The site on this target, a DUF1311 domain-containing protein from an unclassified Bacillus, poses a mixed chemical problem. Its largely helical surface sets methionines, leucines and aromatic rings among many acidic groups and a few basic ones, so a binder has to cover nonpolar patches without stranding the charges beside them.

Target sequence: MESKKNNTESPNTKNNEETNASKKNTSSPVLGEKAKYIIKLNEIKKSLGEFDKVLETGTQVEMGQAYGEIFTRWDNALNDIYGTLEKQLSANEMDRLREEQREWIIYRDETAQKESLKFEGGTMESLEYISIQARITEERCYDLVEGHMN

Starting minibinder sequence: MSELVERLVRKAFAKLRREGIDNLPPEEARRKGREVARRAIERMRALGGSEREIYNFAYFVLRNFLYRLARRRR

Predicted starting complex, target first:
Amino acid sequence: MESKKNNTESPNTKNNEETNASKKNTSSPVLGEKAKYIIKLNEIKKSLGEFDKVLETGTQVEMGQAYGEIFTRWDNALNDIYGTLEKQLSANEMDRLREEQREWIIYRDETAQKESLKFEGGTMESLEYISIQARITEERCYDLVEGHMN
Amino acid sequence: MSELVERLVRKAFAKLRREGIDNLPPEEARRKGREVARRAIERMRALGGSEREIYNFAYFVLRNFLYRLARRRR
Repeated sequence: MESKKNNTESPNTKNNEETNASKKNTSSPVLGEKAKYIIKLNEIKKSLGEFDKVLETGTQVEMGQAYGEIFTRWDNALNDIYGTLEKQLSANEMDRLREEQREWIIYRDETAQKESLKFEGGTMESLEYISIQARITEERCYDLVEGHMN
Repeated sequence: MSELVERLVRKAFAKLRREGIDNLPPEEARRKGREVARRAIERMRALGGSEREIYNFAYFVLRNFLYRLARRRR
């Protein structure tokens, strides 16, 4: 019996399961922008599984390259979220968000520096720095979506 | 080796707990974490790392493994 390679299809959490027997939701609400962005962020998180092996068994250089890519993916998502909010928030709300973002950048980078200094210098210090930046940037993506989108 | 691995596991779990991360399955996460730490220790020793380098590298690898495991469960 030949292997049926399971085409990697995603699990089925696919929705078109039967709502037929259901009480319908006659209002058919469209997904709000918050829900759409949470789905996007969850897909990014899932995509990072490609790095699991290198982050466990790779060299420090390979780990740094992986965390750099992880950071880039979250930074791209953060910029996308920010650009969407700029189109939707009032001028006053957006001015407040810009100030929050400047303060958050300081917090992110100071936190990464403080924790990385606990390692000796060199590769481990740099590796800790980028790993923390990536994690804090991921958290910010979710925070902005949850706090500012509907 | 076993003593170092257990110390690293305790340290990493304590760190995650201080950060409010408490959704790890404790026996599975400890078992996998010990293996991750053991392999990290062996790799850094093979590269000639000092005891401090071995400790720091293994802690980094283990702690970040636990972060990934916890993130996946959210």

All structures and effects described here come from a structural model and, however plausible, remain unverified by measurement.

The binder has three helices and docks mainly through the third. There, Phe57, Phe60 and Val61 supply the nonpolar contacts, while Arg63, Arg68, Arg71 and Arg72 pair with target carboxylates. This design is the initial running best.

## Mutant 1: helices 2 and 3

Glu42→Leu/Met44→Ala/Ile54→Val/Arg71→Ser leaves predicted binding essentially unchanged. The first three positions have little or no contact with the target. Near the end of helix 3, Ser71 trades arginine's salt bridge to target Glu138 for a hydrogen bond to target Lys45. Helix 1 also gains contacts while others lapse, so gains and losses may cancel. The starting design stays.

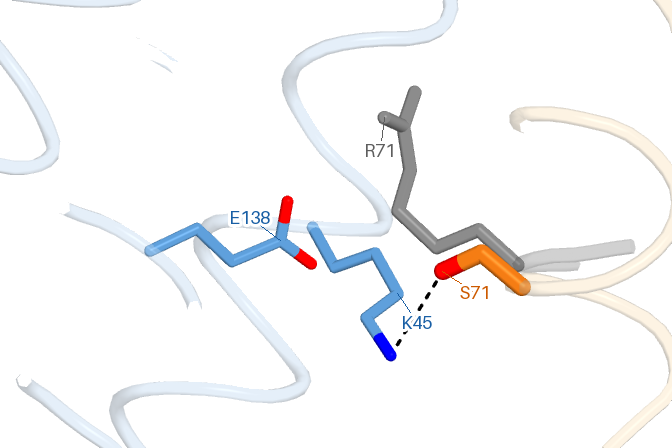
Arg71→Ser beside target Lys45 and Glu138, with the old side chain gray, the new one orange and target residues blue. In every panel, a dashed line is a polar contact in that particular model; only those that persist from model to model count as bonds in the text.

## Mutant 2: a pair of aspartates

Glu19→Asp/Asn56→Asp is predicted to weaken binding greatly. Position 19, in helix 1, has no stable contact either way, and position 56, in helix 3, still lies against target Phe119. The binder shifts, however, and its Arg52 and Tyr67 lose their packing against target Glu120 and Arg135. The local contacts do not explain the shift.

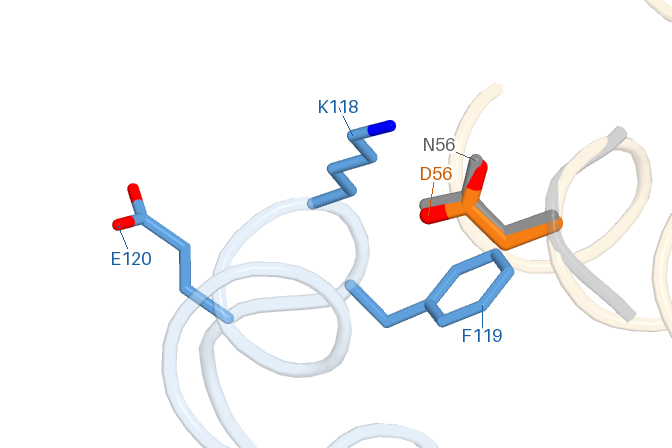
Asn56→Asp with target Lys118, Phe119 and Glu120.

## Mutant 3: basic residues and Asn64

For Lys15→Glu/Asn64→Gln/Arg68→Gln/Arg72→Ala, the predicted effect is strongly negative, and the model cannot dock the binder reliably. Lys15 in helix 1 had paired with target Glu115, and both arginines with target Asp52. Removing these bridges and facing Glu115 with an acid plausibly spoils the charge match, though the longer amide at the lightly engaged position 64 may contribute.

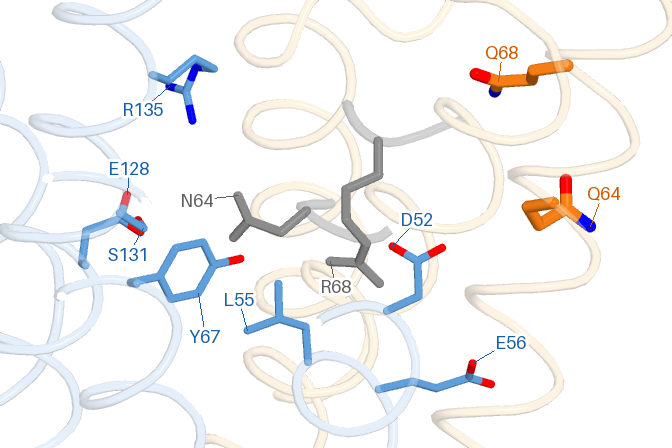
Arg68→Gln and Asn64→Gln laid onto the earlier pose, near target Asp52, Leu55, Tyr67 and Ser131.

## Mutant 4: positions 15 and 57

With Lys15→Arg/Phe57→Ile, the design is predicted to bind far more weakly, and its placement becomes uncertain. Arginine keeps the charge that suits target Glu115, so suspicion falls on position 57. The ring there had rested on target Gln60, Met63 and Met124, a spread that a shorter, β-branched side chain may not cover.

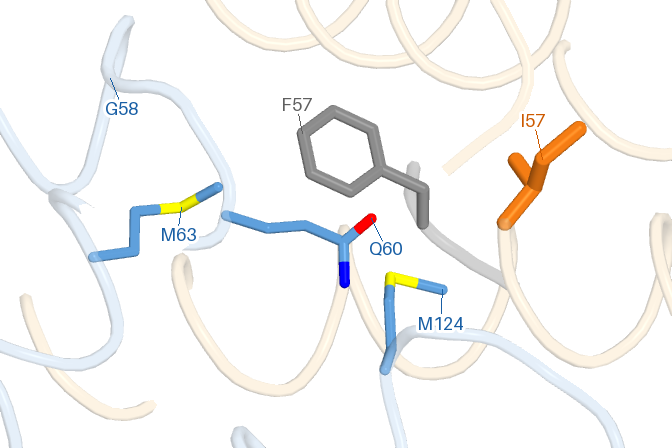
Phe57→Ile with target Gly58, Gln60, Met63 and Met124.

## Mutant 5: a hydroxyl and a lysine

Phe60→Tyr/Arg72→Lys is predicted to weaken binding. Tyr60 keeps the ring's contacts with target Tyr67, Phe119, Met124, Leu127, Glu128 and Ser131, and adds hydrogen bonds to Ser131 and the Leu127 backbone. Lys72 still bridges to target Asp52. Nothing obvious is lost at either position; perhaps the new bonds fail to repay the cost of burying a hydroxyl, or lysine holds the aspartate less well.

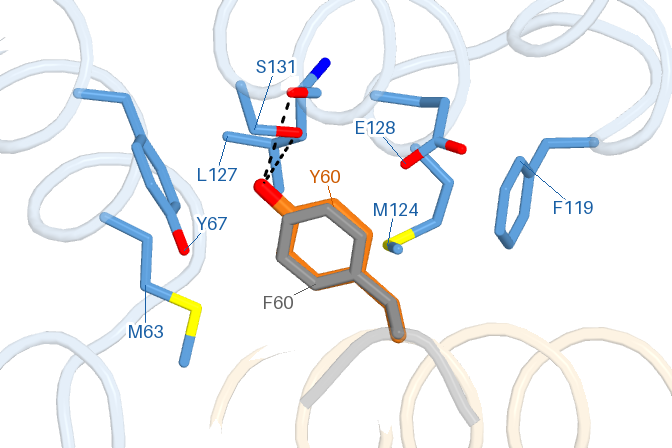
Phe60→Tyr among target Tyr67, Phe119, Met124, Leu127, Glu128 and Ser131.

## Mutant 6: positions 39 and 63

The predicted effect of Arg39→Met/Arg63→Leu is large and negative. Arg39, in helix 2, only grazed target Glu56, but Arg63 formed a salt bridge with target Glu128. Neither nonpolar replacement finds a lasting partner, and the binder moves. That bridge may help hold helix 3 in register.

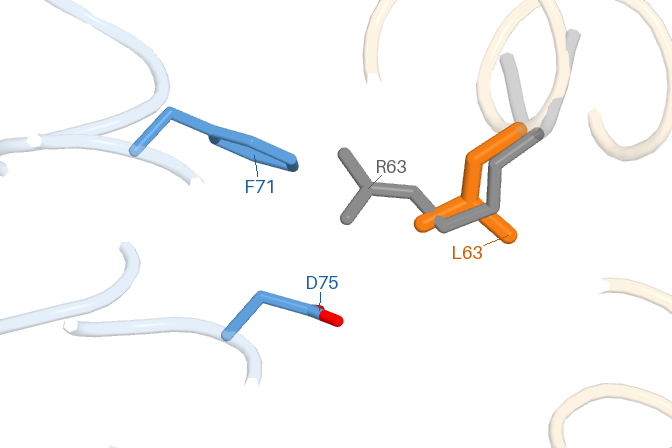
Arg63→Leu with target Phe71 and Asp75, the old binder laid onto the new pose.

## Mutant 7: positions 57 and 71

Phe57→Leu/Arg71→Tyr is predicted to bind much more weakly, with no dependable docking. Leucine, like isoleucine, lacks the flat face that met target Gln60 and the neighbouring methionines. Tyr71 gives up the bridge to target Glu138, but so did serine in mutant 1, which points toward the missing ring at 57 or the new bulk at 71.

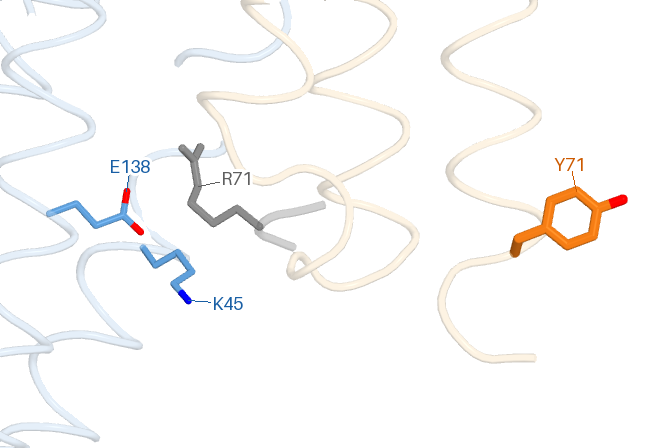
Arg71→Tyr laid onto the earlier pose, beside target Lys45 and Glu138.

## Mutant 8: neighbours in helix 3

Tyr67→Asp/Arg68→Met sharply weakens predicted binding and leaves the pose unresolved. The binder's Tyr67 had lain against target Arg135; aspartate offers a complementary charge but little surface. Methionine could imitate Arg68's nonpolar contact with target Leu55, but cannot form its salt bridge to Asp52.

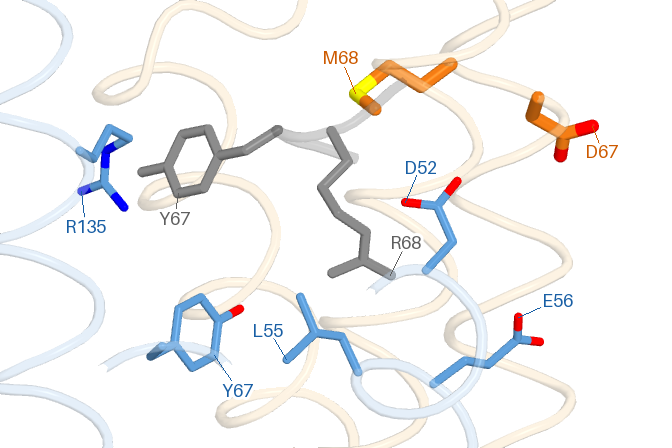
Arg68→Met and Tyr67→Asp laid onto the earlier pose, near target Asp52, Leu55 and Arg135.

## Mutant 9: along the docking helix

Phe60→Gln/Tyr67→Phe/Arg68→Tyr/Arg71→His has a strongly negative predicted effect, and no convincing complex emerges. The binder loses its central ring together with the arginines that paired with target Asp52 and Glu138. Phe67 looks mild by comparison, since a ring could still meet target Arg135, but the effects cannot be separated.

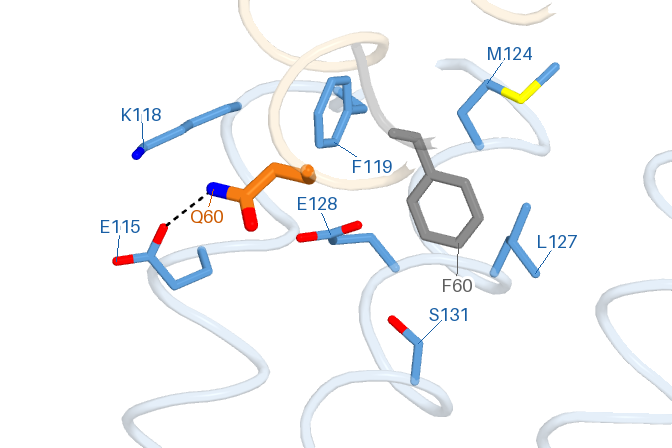
Phe60→Gln with target Phe119, Met124, Leu127, Glu128 and Ser131.

## Mutant 10: positions 56 and 60

Asn56→Leu/Phe60→Arg is predicted to weaken binding severely, and the model finds no trustworthy pose. Leucine seems a reasonable neighbour for target Phe119, which Asn56 touched. Arg60 might reach target Glu128, but it would bring a charge among Met124, Leu127 and the aromatic rings, probably at a high desolvation cost.

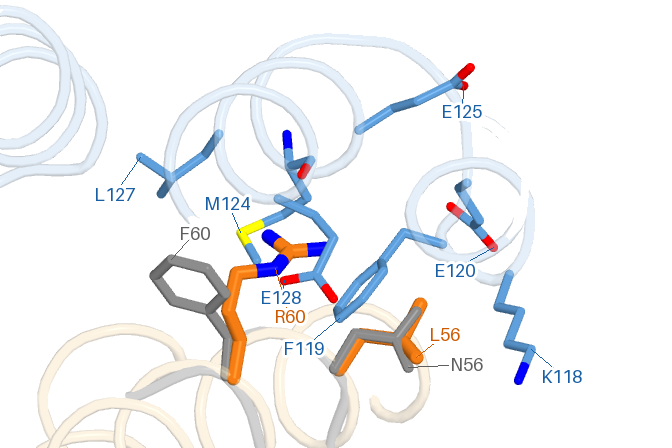
Phe60→Arg and Asn56→Leu laid onto the earlier pose, near target Phe119, Met124, Leu127 and Glu128.

## Mutant 11: the middle of helix 3

Carrying Val61→Ala/Arg63→Phe, the binder is predicted to bind far more weakly and has no well-defined position. Alanine trims away the methyl groups that met target Met63, and phenylalanine cannot pair with target Glu128. As in mutant 6, a nonpolar residue at 63 accompanies a large loss, again alongside another replacement.

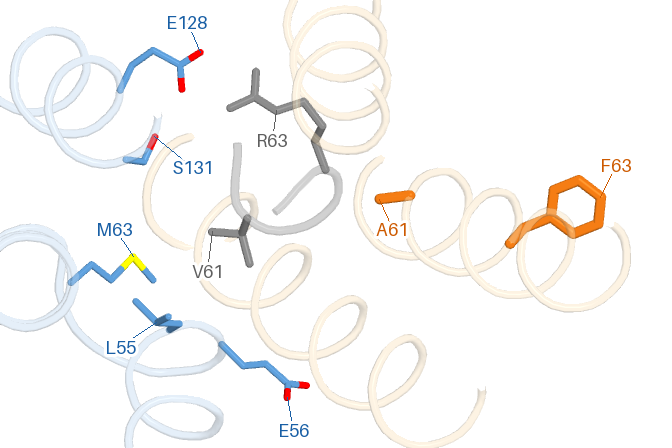
Arg63→Phe and Val61→Ala laid onto the earlier pose, near target Met63 and Glu128.

## Mutant 12: positions 36, 60, 68 and 72

The predicted effect is heavily negative for Val36→Leu/Phe60→Trp/Arg68→Tyr/Arg72→Gln, whose docking is unreliable. Val36, in helix 2, only brushed target Glu56. More likely causes are an indole too large for the space Phe60 filled and the loss of both salt bridges to target Asp52.

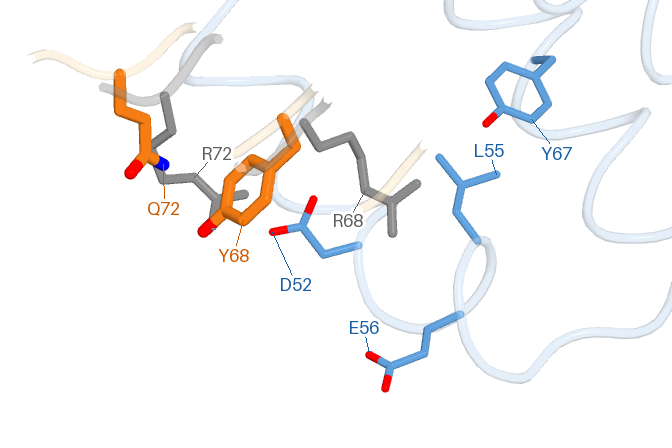
Arg68→Tyr and Arg72→Gln laid onto the earlier pose, near target Asp52 and Leu55.

## Mutant 13: positions 64 and 71

Asn64→Leu/Arg71→Thr is predicted to bind much more weakly, without settling into a credible pose. Asn64 sat just within reach of target Tyr67, Glu128, Ser131 and Arg135, a polar setting that may not accept leucine. Threonine drops the bridge to target Glu138, although the similar serine was tolerated in mutant 1.

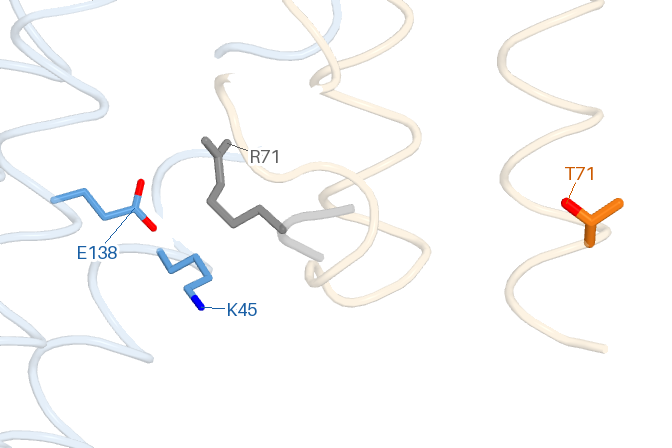
Arg71→Thr laid onto the earlier pose, beside target Lys45 and Glu138.

## Mutant 14: positions 47 and 57

Leu47→Ser/Phe57→Tyr is predicted to strengthen binding. Position 47, in helix 2, stays clear of the target. Tyr57 keeps a ring against target Gln60 and Met63, gives up Met124, and gains a hydrogen bond to the backbone of Gly58 in a target loop. That anchor is the likeliest reason, though it is not isolated.

Elsewhere, binder Glu19 now pairs with target Arg135 and Val61 reaches target Glu56, while Lys15 comes near the like-charged target Lys118. Both replacements are carried forward in the new running best.

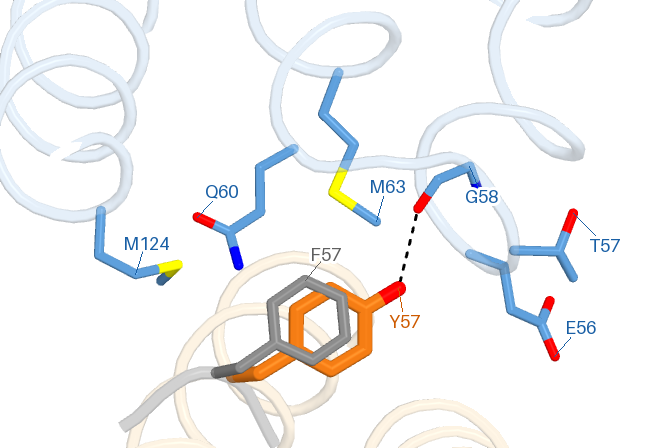
Phe57→Tyr with target Gly58, Gln60, Met63 and Met124.

## Mutant 15: around the central ring

Against the new running best, Val36→Glu/Asn56→Leu/Tyr59→Phe/Asn64→Leu greatly weakens predicted binding, and the pose is no longer secure. Val36 had come to rest against target Glu56, so glutamate there risks repulsion. The other replacements strip polar groups from helix 3 near target Phe119, Tyr67 and Ser131. Both leucines have appeared in earlier losses, but neither alone.

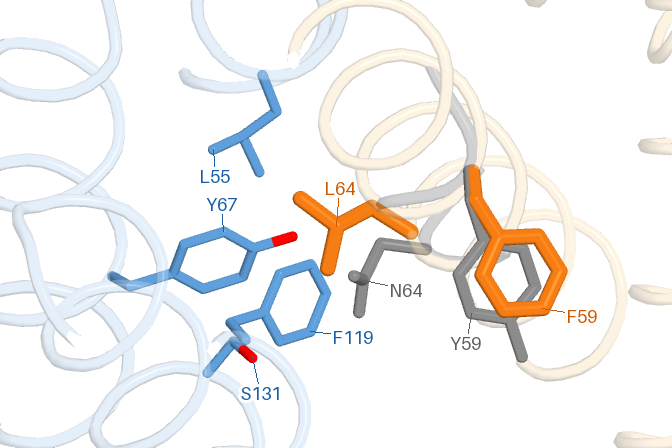
Asn64→Leu and Tyr59→Phe laid onto the earlier pose, near target Tyr67, Phe119 and Ser131.

## Mutant 16: a loop and helix 3

With Ile21→Val/Arg52→Lys/Asn56→Asp/Arg71→Ser, the design is predicted to bind more tightly. Val21 lies in a loop off the interface, Lys52 just reaches target Phe119 and Glu120, and Asp56 stays against Phe119. Arg71 had bridged to target Glu138 but also stood close to the positive Arg135. Ser71 removes that likely repulsion, keeps a backbone hydrogen bond to target Lys45, and hydrogen-bonds to the Lys45 and Glu138 side chains.

Ser71 appeared in a neutral mutant and Asp56 in a much poorer one, so the gain seems to depend on context. All four replacements enter the running best.

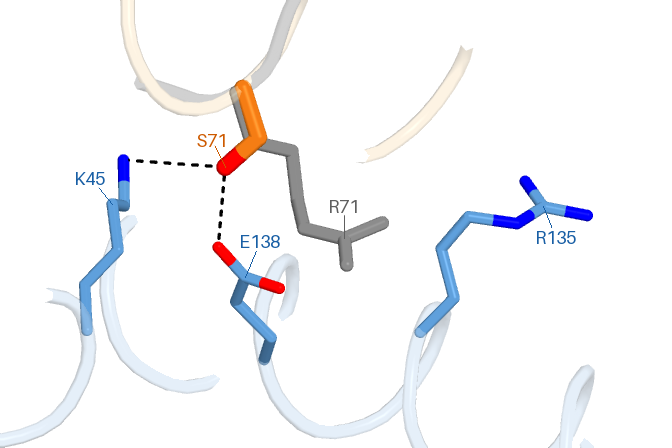
Arg71→Ser with target Lys45, Arg135 and Glu138.

## Mutant 17: positions 19, 56, 68 and 71

Glu19→Leu/Asp56→His/Arg68→Lys/Ser71→Leu has a large negative predicted effect. Leu19 forfeits the salt bridge to target Arg135, and Leu71 loses the hydrogen bonds to target Lys45 and Glu138. Lys68 still pairs with target Asp52 but no longer covers Leu55, while His56 remains against Phe119. The lost polar anchors probably account for much of the drop, and the running best stands.

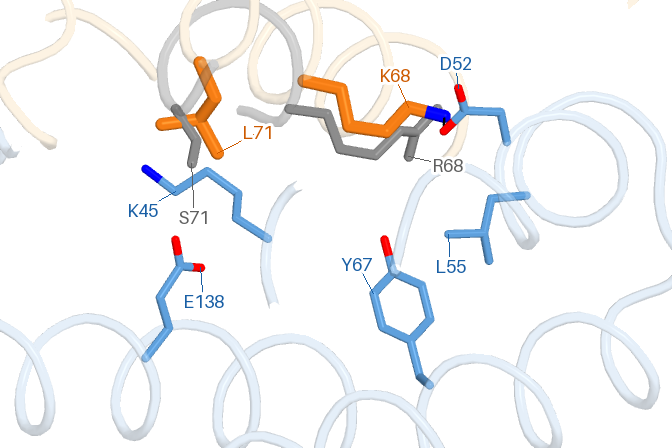
Arg68→Lys and Ser71→Leu with target Lys45, Asp52, Leu55 and Glu138.

## Mutant 18: a pair of glutamines

Arg43→Gln/Phe60→Gln is predicted to weaken binding greatly. In helix 2, Gln43 exchanges packing against target Thr57 for a hydrogen bond to its backbone. The binder's Gln60 touches target Phe119 and Leu127 and hydrogen-bonds to Glu128 and the Met124 backbone, but abandons Met63, Tyr67 and Ser131. Added hydrogen bonds seem a poor substitute for the ring's broad packing.

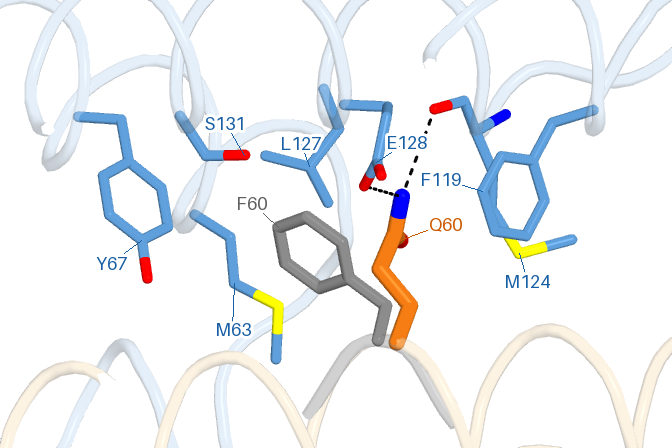
Phe60→Gln among target Met63, Tyr67, Phe119, Met124, Leu127, Glu128 and Ser131.

## The resulting design

Mutant 16 is the best overall, with a confidently modelled interface and tighter predicted binding than the start. It carries Ile21→Val/Leu47→Ser/Arg52→Lys/Asn56→Asp/Phe57→Tyr/Arg71→Ser.

Final sequence: MSELVERLVRKAFAKLRREGVDNLPPEEARRKGREVARRAIERMRASGGSEKEIYDYAYFVLRNFLYRLASRRR

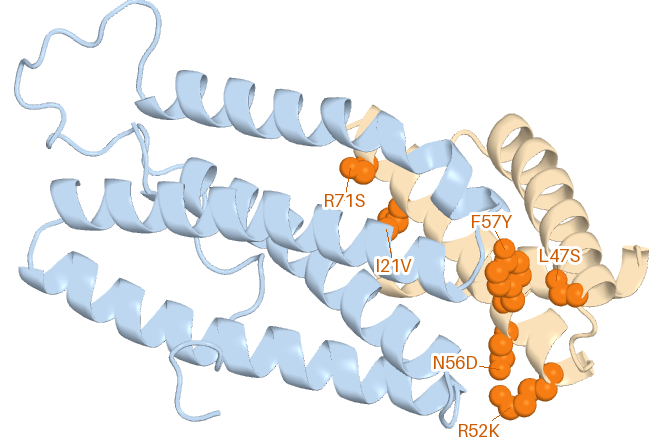
The final complex, target pale blue and binder pale orange, with side chains that differ from the start as orange spheres.

## What this target wants

Since every mutant combines replacements, the preferences at single positions are inferences. The predictions favor an aromatic core on helix 3: phenylalanine at 60, against target Met63, Tyr67, Met124 and Leu127, and tyrosine at 57, whose hydroxyl can reach the target's Gly58 backbone. Binder Val61 and Tyr67 extend the packing to target Met63 and Arg135 respectively.

Around that core, they favor matched charges: binder Arg63 for target Glu128, Arg68 and Arg72 for Asp52, Lys15 for Glu115, and Glu19 for Arg135. Position 71 can do without a charge, and serine fits between target Lys45 and Glu138. Asparagine or, in the right context, aspartate serves at 56.

The predictions disfavor designs with an aliphatic residue at 57, a larger or more polar residue at 60, a replacement for Asn64, or nonpolar side chains in place of the salt bridges.